# Exploring substitutions in an antibody Fv against CsgG

The target is the curli production assembly/transport component CsgG, from Pseudomonadota.

Target sequence (residues carry no prefix): MRQFIFCFLLFTQVATATAEVTPSLNSDVIRERFGSYGVEVLSQSDEIRVANLFSGEANSKVSRTLAVTVFVLPRDSRLDASDQVIRAGGSIGASLRTAGFVVDKRVLLDTEVTTGSGFVALSNHTVGTRTQLKTRVYALYAVEGDEAIPYAVIAEAYHPEHAPPPFDERTTDPMLVDSAEKALRHLKTLMQEVAVSPAA

Starting Fv (heavy chain H: and light chain L:, each numbered sequentially): VH: EVQLVQSGGGLVQPGRSLRLSCTASGFTFSDYRMSWVRQAPGKGLEWVGFILSKDFGYTTEYAASVKGRFTISRDDSKSIAYLQMNSLKTEDTAVYYCTRNEGPFDYWGQGTLVTVSS VL: DVVMTQSPLSLPVTPGEPASISCRSSQSLLYNKGINGLDWYLQKPGQSPQLLIYLASTLFSGVPDRFSGSGSGTDFTLKISRVEAEDVGVYYCMQRLYGFKYTFGPGTKVDIK

Predicted starting complex, target first:
């Protein structure tokens, strides 16, 4: 019986902690490493978006991150404009930054998910079945001044050749753990079968 | 259709043990959190505890009134949640419900009566 | 320790009338602007409880729209716009904001007068 509770604040900072390195977005890392980046929304409801973050052209797309987003509802109205862009197929982080928010991410769970035929197809057969993919479930906040506004909980599975930008801050917020379980369940189902054909 | 079918229960003397079972169908049990809630005769609802899904390490939490005496477990291969009740007291007399925990308790079993009496 | 209270504890109704039930928490249940960690349940006579409303105001799937929830912080209300005979039973609020601990209110018994 194990609990992983980090009730302690993780840190003291080093005195010269600098902002000289702005954390890259996942999209920037994909674009830099694989030469291109796109977002494909595979399905969307009021509560959940499934998106394929890919590299390559339309006939040779390779999924680099498969993302299931569980939106925090009801939404804080300050996020309405960004949400419209996101639900129209926009990148979540980029859309929030364009609206003037700082994006903050806090880990709820690090795990692995096993591939089935769904991810094999999305990765253009660069990954086989029964492959363990590193998977991170995190809460995403839009920060305005001193206030961190929760927007979504996101479960992301990563192609074995992809390493997303790191982030260390963690949370055990019970309201967000509910959404984390939901996001991960959808991700597991998606791994075994593609629920929606890729759009042309 | 989501169903939670409970079994176990009955009359026992103080200090003895019982195990309640809750069999789930209509959903992928291993992906869901489960709670137990009890209701003493003529009284309101009291949360007993929960067990998280496998991916969250099967972590459990308990109400103070039962902590150290009750143990929640699950067998995902059989889709069964268990409530092991040890060192039973007369105050534990209640109908015990299993419920699927999505944050709110969205689906409930039919309830199982446990009577603790000399 | 969060203490939940409800009023009234007993509410006689006539079918067709509106009904209103209050729930109060000793501590704020406001998680975020617009989000409160409060749910509502109905236990009909001889039945298991059933979820009606979660996060103060969101109706659970299949629940009739004559039910609504409102409130924020420490004060919450469940309303039935037009009571039907099948709505009799005990209504419970429950908080789920503080530390994976769940606290039910004492219940409000709705009966036909």
């Amino acid at each position: 019986m194990r609990q992983f509770i980090f009730c302690f604040l993780l840190f003291t900072q080093v005195a010269t902690a600098t902002a000289e390195v702005t954390p890259s977005l996942n999209s920037d890392v994909i674009r830099e490493r694989f030469g291109s980046y796109g977002v494909e929304v595979l399905s969307q409801s009021d509560e959940i978006r499934v998106a394929n973050l890919f590299s390559g052209e339309a006939n040779s797309k390779v999924s680099r991150t498969l993302a299931v987003t569980v939106f925090v509802l009801p939404r804080d109205s300050r996020l309405d404009a960004s949400d419209q862009v996101i639900r129209a197929g926009g990148s979540i982080g980029a859309s929030l930054r364009t609206a003037g928010f700082v994006v903050d991410k806090r880990v709820l769970l690090d795990t692995e998910v096993t591939t089935g035929s769904g991810f094999v197809a999305l990765s253009n057969h660069t990954v086989g079945t029964r492959t363990q993919l590193k998977t991170r479930v995190y809460a995403l906040y839009a920060v305005e001044g001193d206030e961190a506004i929760p927007y979504a909980v996101i479960a992301e599975a990563y192609h074995p050749e992809h390493a997303p930008p790191p982030f260390d801050e963690r949370t055990t917020d019970p309201m967000l753990v509910d959404s984390a379980e939901k996001a991960l369940r959808h991700l597991k189902t998606l791994m075994q079968e593609v629920a929606v054909s890729p759009a042309a | 259709e989501v169903q939670l079918v409970q079994s176990g229960g009955g009359l026992v003397q103080p200090g003895r043990s019982l195990r309640l079972s809750c069999t789930a169908s209509g959903f992928t049990f291993s992906d869901y959190r489960m709670s137990w809630v009890r209701q003493a005769p003529g009284k309101g609802l009291e949360w007993v505890g929960f067990i998280l899904s496998k991916d969250f390490g099967y972590t459990t939490e308990y109400a103070a009134s039962v902590k150290g005496r009750f143990t929640i477990s699950r067998d995902d291969s059989k889709s069964i949640a268990y409530l092991q009740m040890n060192s039973l007291k007369t105050e534990d007399t209640a109908v015990y419900y299993c419920t699927r925990n999505e944050g709110p308790f969205d689906y409930w079993g039919q309830g199982t009566l446990v009577t603790v009496s000399s | 320790d969060v203490v939940m209270t409800q009023s009234p504890l007993s509410l006689p109704v006539t079918p067709g009338e509106p009904a209103s039930i209050s729930c109060r928490s000793s501590q704020s249940l406001l998680y975020n602007k617009g989000i409160n960690g409060l749910d509502w349940y109905l236990q009909k006579p001889g039945q298991s409880p059933q979820l009606l409303i979660y996060l103060a105001s969101t109706l659970f799937s299949g629940v009739p729209d004559r039910f609504s929830g409102s409130g924020s912080g420490t004060d919450f209300t469940l309303k039935i716009s037009r009571v039907e005979a099948e709505d009799v039973g005990v209504y419970y609020c429950m908080q789920r904001l503080y530390g994976f601990k769940y606290t039910f209110g004492p219940g409000t018994k709705v009966d036909i007068k």

All structures and binding effects here are computed predictions, not experimental measurements.

## 1. L:N32M/L:F100Y

Predicted affinity with L:N32M/L:F100Y is greatly diminished versus the starting Fv, which remains the working design. Originally, L:N32 in CDR-L1 rests against P150, and L:F100 in CDR-L3 covers the nonpolar P174 and V177. The candidate cannot be placed reliably on the target, so neither substitution can be singled out.

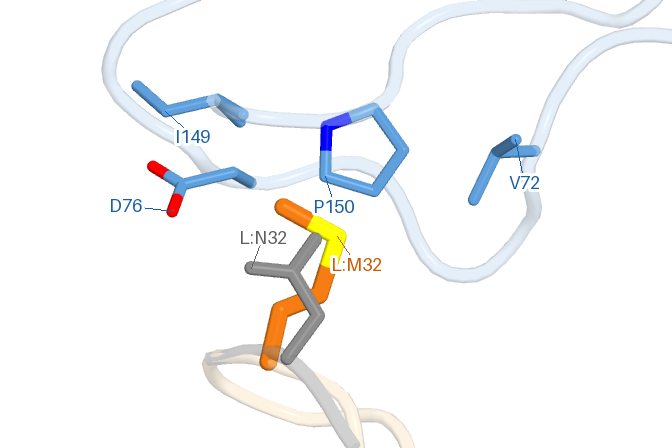
L:N32M overlaid on the earlier pose near V72, D76 and P150, with the old side chain gray, the new one orange and target residues blue. Dashes in these pictures mark polar contacts in a single prediction; the description keeps to bonds found in a majority of the models.

## 2. L:N32G/L:F100P

My read on L:N32G/L:F100P is a large loss in predicted affinity. Again, no dependable binding mode emerges. Glycine removes the side chain that meets P150, while proline replaces the aromatic ring against P174 and V177. Either could also reshape its loop, and both are dropped.

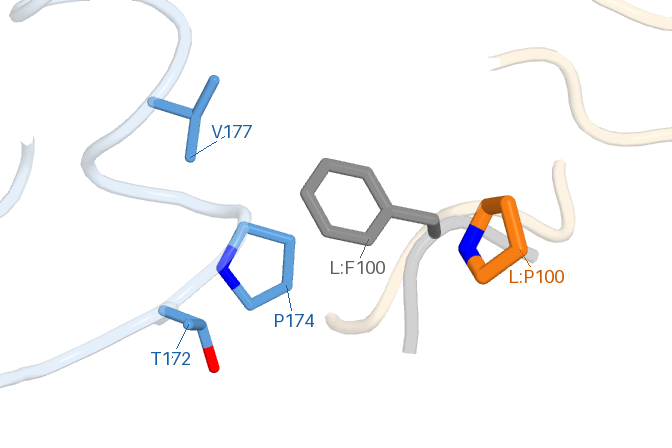
L:F100P beside target T172, P174 and V177.

## 3. L:R96M

Computed against the working design, L:R96M is strongly negative for binding. The CDR-L3 arginine forms a salt bridge with D178, whereas the methionine candidate has no trustworthy placement. Methionine is long but uncharged, suggesting that the charge pair matters. L:R96 stays.

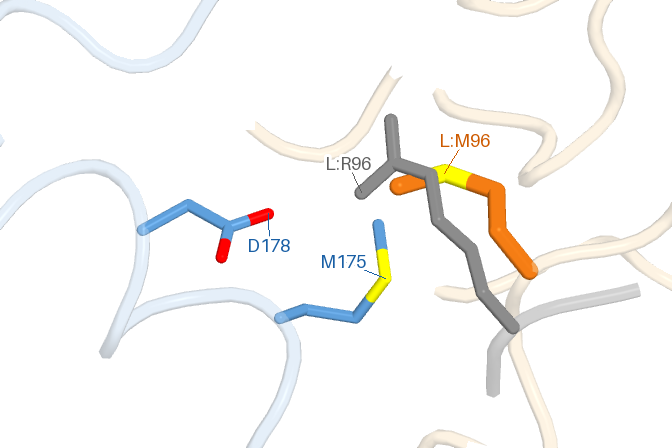
L:R96M beside target M175 and D178.

## 4. H:Y32W/L:G34T

Candidate H:Y32W/L:G34T has higher predicted affinity and becomes the working design. In CDR-H1, tryptophan still lies against R185 but gives up tyrosine's hydrogen bond to it. In CDR-L1, where glycine only grazes P74, threonine hydrogen-bonds to the P74 backbone and nestles against P74 and D76. H:E102 also gains a salt bridge with K182. A small polar side chain plausibly fills unused space, although the paired substitutions cannot be credited separately.

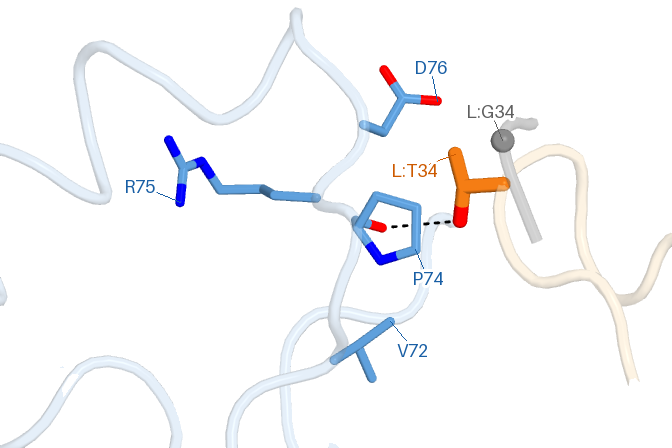
L:G34T beside target P74, R75 and D76.

## 5. H:D55T/L:L55H

Engineered into the working design, H:D55T/L:L55H is predicted to loosen binding sharply. H:D55 in CDR-H2 touches L184 and pairs with the charge of K188, while L:L55 in CDR-L2 brushes L73 and M175. Losing the charge may contribute, but the new complex is too uncertain to interpret. Neither substitution is kept.

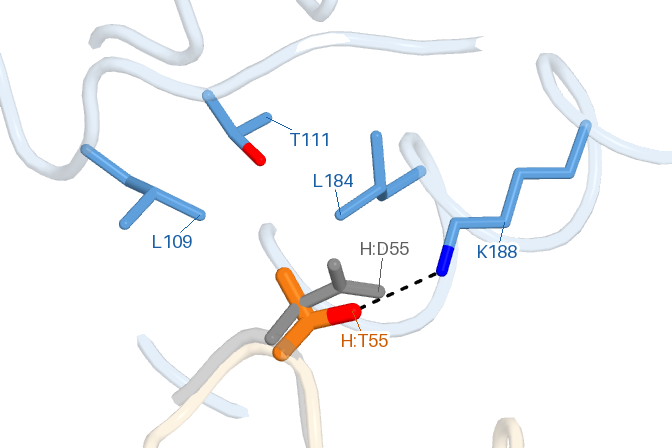
H:D55T beside target T111, L184 and K188.

## 6. H:D55N/L:Y54H

Within the binding region, H:D55N/L:Y54H strongly disfavors modelled binding. Asparagine keeps aspartate's shape and its L184 contact but loses the K188 salt bridge. Histidine loses the hydrogen bond from framework residue L:Y54 to E47 and finds no stable partner. A new hydrogen bond from H:S53 to E181 apparently cannot compensate, and the pair is set aside.

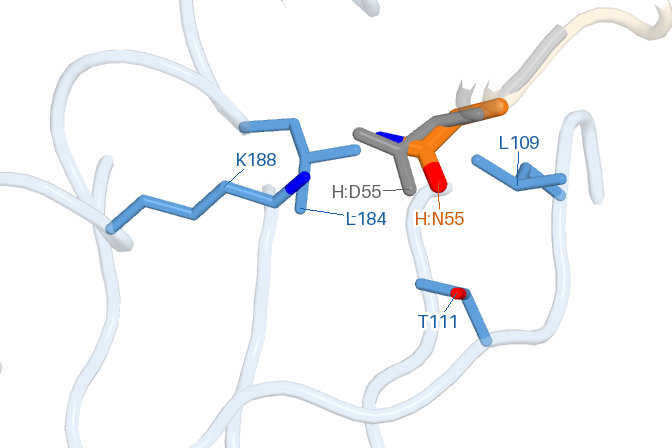
H:D55N beside target T111, L184 and K188.

## 7. L:T34K/L:L55I

With L:T34K/L:L55I, predicted affinity falls far below that of the working design, which stands. Lysine lies along P74, R75 and D76 but lacks threonine's hydrogen bond to the P74 backbone. Isoleucine loses leucine's faint contacts with L73 and M175, and L:L97 separates from M175. Notice that placing a lysine near an aspartate does not guarantee a salt bridge.

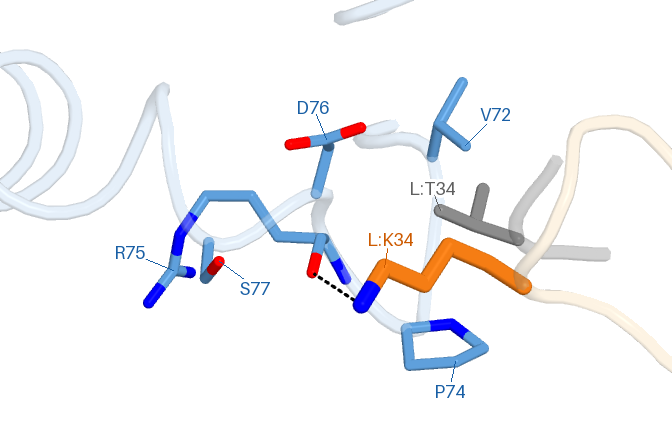
L:T34K beside target P74, R75 and D76.

## 8. H:D31V

I read H:D31V as a probable gain in predicted affinity, and it joins the working design. This CDR-H1 position stays against R185 but loses its salt bridge with K188, while H:D55 gains a hydrogen bond to T111. Valine may suit the aliphatic part of R185, though the contacts do not clearly explain the gain.

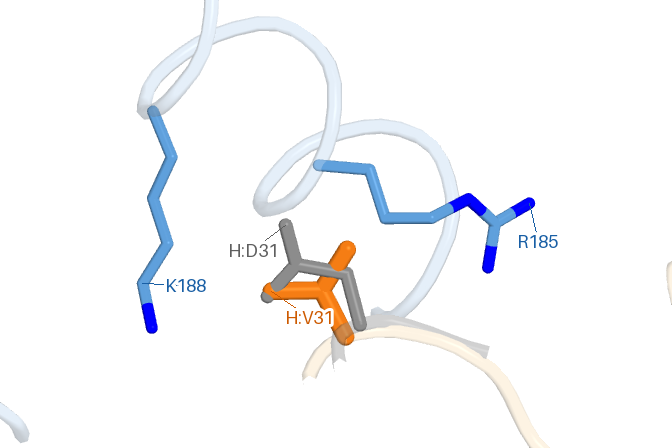
H:D31V beside target R185 and K188.

## 9. H:R33K/H:E102D

The computed outcome for H:R33K/H:E102D is strongly negative for binding, so the working design is unchanged. The salt bridges survive: H:K33 in CDR-H1 pairs with D178 and E181, and H:D102 in CDR-H3 with K182 and R185. However, the shorter acid loses its packing against K182. Elsewhere, H:D55 loses T111, L:L97 loses M175 and L:F100 loses V177. Conserving charge apparently does not conserve fit.

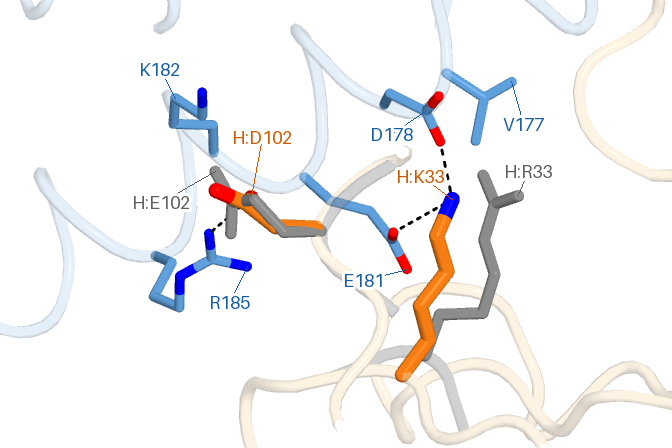
H:R33K/H:E102D beside target D178, E181, K182 and R185.

## 10. H:L52F/L:K33R

Candidate H:L52F/L:K33R shows higher predicted affinity than the working design, and both substitutions carry forward. In CDR-H2, leucine scarcely reaches E181, whereas phenylalanine sits against V177 and E181. In CDR-L1, arginine behaves like lysine, pairing with E147 while remaining near the like-charged R78. Added aromatic packing is a plausible explanation, but it is not tested alone.

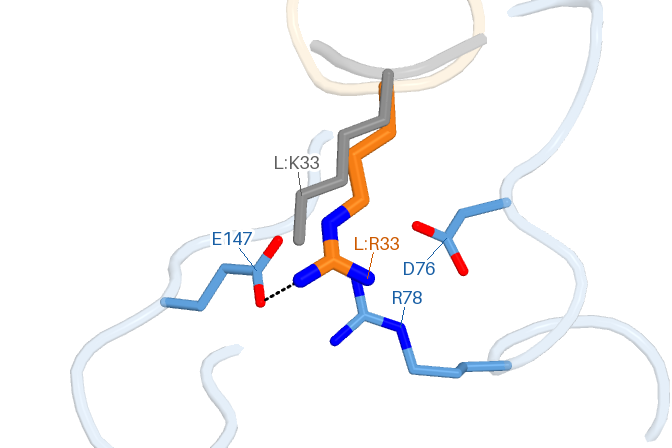
L:K33R beside target D76, R78 and E147.

## 11. H:D55Q

Introduced into the working design, H:D55Q is expected to loosen binding. Glutamine preserves the T111 hydrogen bond and L184 contact, but touches K188 without a salt bridge. H:V31 also comes into contact with K188. This single substitution points to the value of the negative charge, consistent with the paired threonine and asparagine candidates. Aspartate stays.

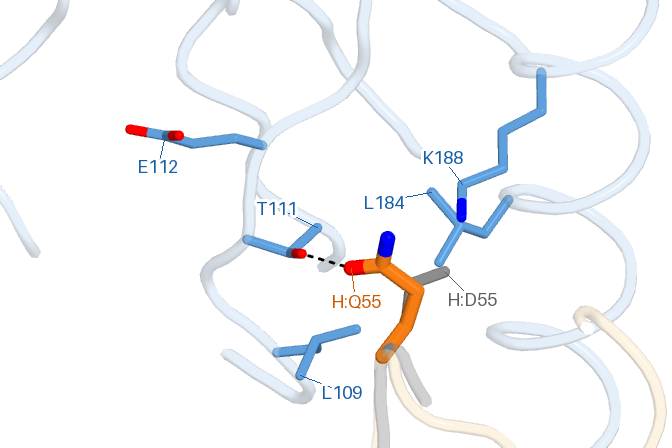
H:D55Q beside target T111, L184 and K188.

## 12. H:G103Y/L:T34A

Within the binding loops, H:G103Y/L:T34A is predicted to disfavor binding and is dropped. In CDR-H3, tyrosine replaces glycine's marginal D178 contact with a hydrogen bond to K182. L:R33 also settles against E147. Alanine, however, loses threonine's hydrogen bond and D76 contact, and only skims P74. That loss may outweigh the additions, or the loop may need glycine's flexibility.

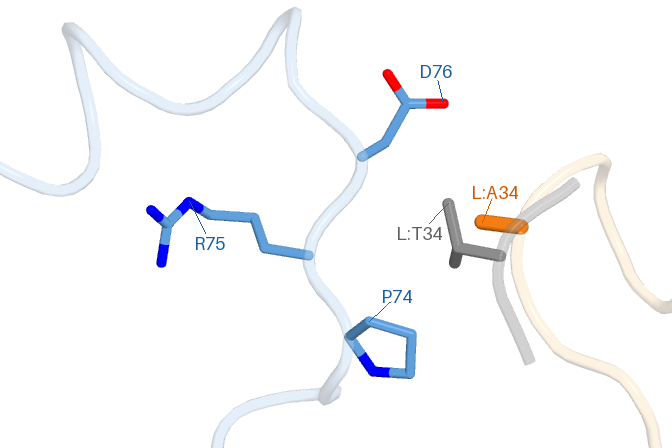
L:T34A beside target P74, R75 and D76.

## 13. H:R33K/L:G37R

Predicted affinity for H:R33K/L:G37R is much diminished versus the working design. H:K33 keeps the D178 salt bridge but loses the one to E181. In CDR-L1, L:R37 makes fuller contact with M175 than glycine does and pairs with D178. Meanwhile, L:F100 leaves P174 and V177. Both candidates containing H:R33K disturb this nonpolar patch, though neither isolates the substitution. The pair is discarded.

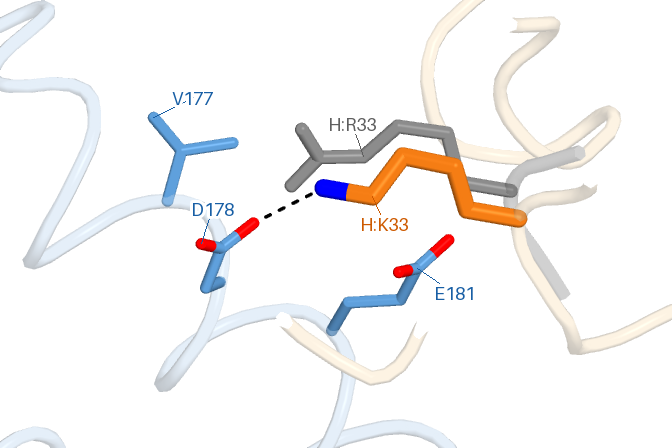
H:R33K beside target V177, D178 and E181.

## 14. H:V31D

My read on H:V31D is probably no real difference in predicted affinity, so valine stays. Restoring aspartate keeps the R185 contact and recovers the K188 salt bridge, while H:E102 loses its packing against K182. Valine's earlier advantage may therefore depend on the surrounding sequence, which has since changed.

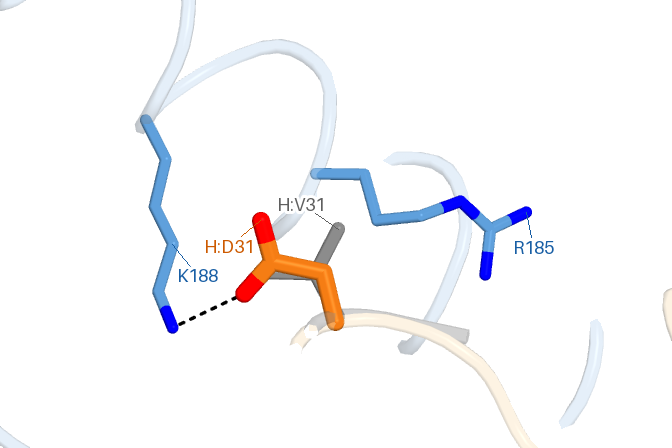
H:V31D beside target R185 and K188.

## 15. L:Y31W

Computed against the working design, L:Y31W is flat for binding. Either CDR-L1 ring hydrogen-bonds to D173 and lies against D173, M175 and L176. Tryptophan also reaches P150, but L:T34 loses its packing against P74, and L:I35 shifts from V72 to L73. The changes seem to cancel, and tyrosine is retained.

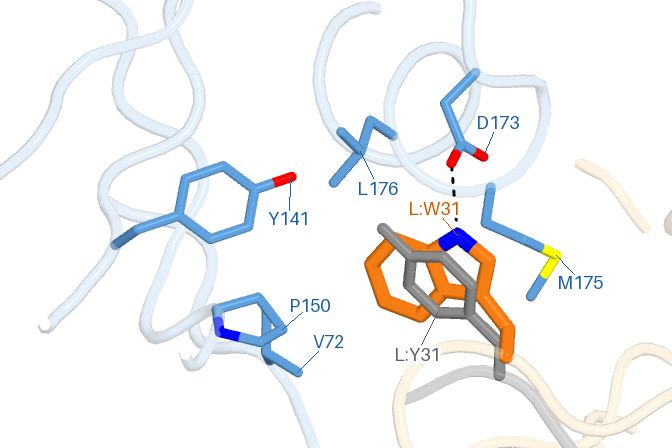
L:Y31W beside target P150, D173, M175 and L176.

## 16. L:N32T

Candidate L:N32T has predicted affinity similar to the working design and is not adopted. Threonine, small and polar like asparagine, maintains the P150 contact. Nearby, L:R33 gains packing against R78, L:T34 loses D76 and L:I35 trades V72 for L73, with no apparent net benefit.

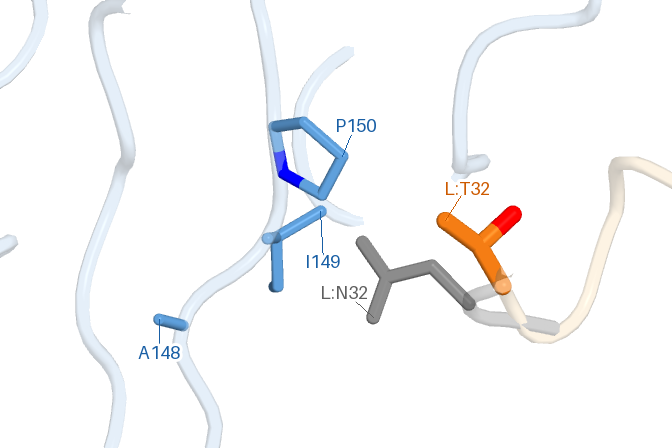
L:N32T beside target A148, I149 and P150.

## The resulting design

The best design overall is candidate 10, carrying H:D31V/H:Y32W/H:L52F/L:K33R/L:G34T. It is predicted to bind far better than the starting Fv, and its interface is modelled with confidence.

Final sequence: VH: EVQLVQSGGGLVQPGRSLRLSCTASGFTFSVWRMSWVRQAPGKGLEWVGFIFSKDFGYTTEYAASVKGRFTISRDDSKSIAYLQMNSLKTEDTAVYYCTRNEGPFDYWGQGTLVTVSS VL: DVVMTQSPLSLPVTPGEPASISCRSSQSLLYNRTINGLDWYLQKPGQSPQLLIYLASTLFSGVPDRFSGSGSGTDFTLKISRVEAEDVGVYYCMQRLYGFKYTFGPGTKVDIK

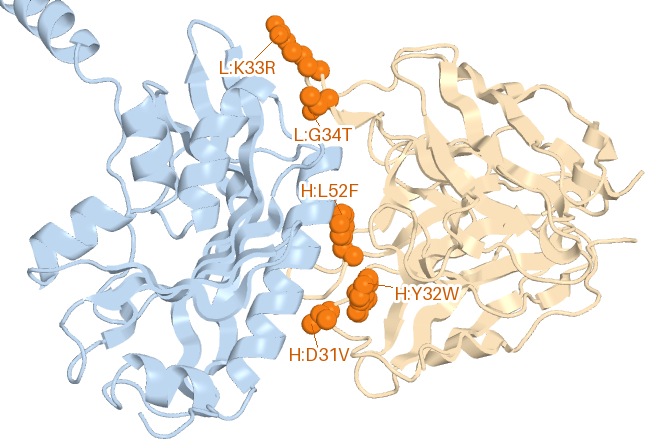
The whole final complex, with the target pale blue, the binder pale orange and side chains that differ from the start as orange spheres.

## What CsgG wants from a binder

The predictions favor complementary charges along the target helix: H:R33 and L:R96 facing the acidic D178 and E181 region, H:E102 facing K182 and R185, and H:D55 facing K188. Single substitutions support L:R96 and H:D55 most directly. Not every salt bridge helps, since H:V31 does at least as well as aspartate.

Around these charges, the models favor aromatic and nonpolar packing: H:W32 against R185, H:F52 against V177 and E181, H:F56 against L109 and A180, L:L97 against M175, and L:F100 against P174 and V177. In CDR-L1, they favor a small hydrogen-bond donor, L:T34, beside the P74 backbone, and retain a positive residue, L:R33, near E147. L:Y31 tolerates tryptophan, and L:N32 tolerates threonine.

The predictions argue against neutralizing L:R96 or H:D55. With less certainty, because the substitutions come in pairs, they also discourage replacing L:F100 or L:T34 and shortening H:R33 or H:E102, even when the charge is preserved.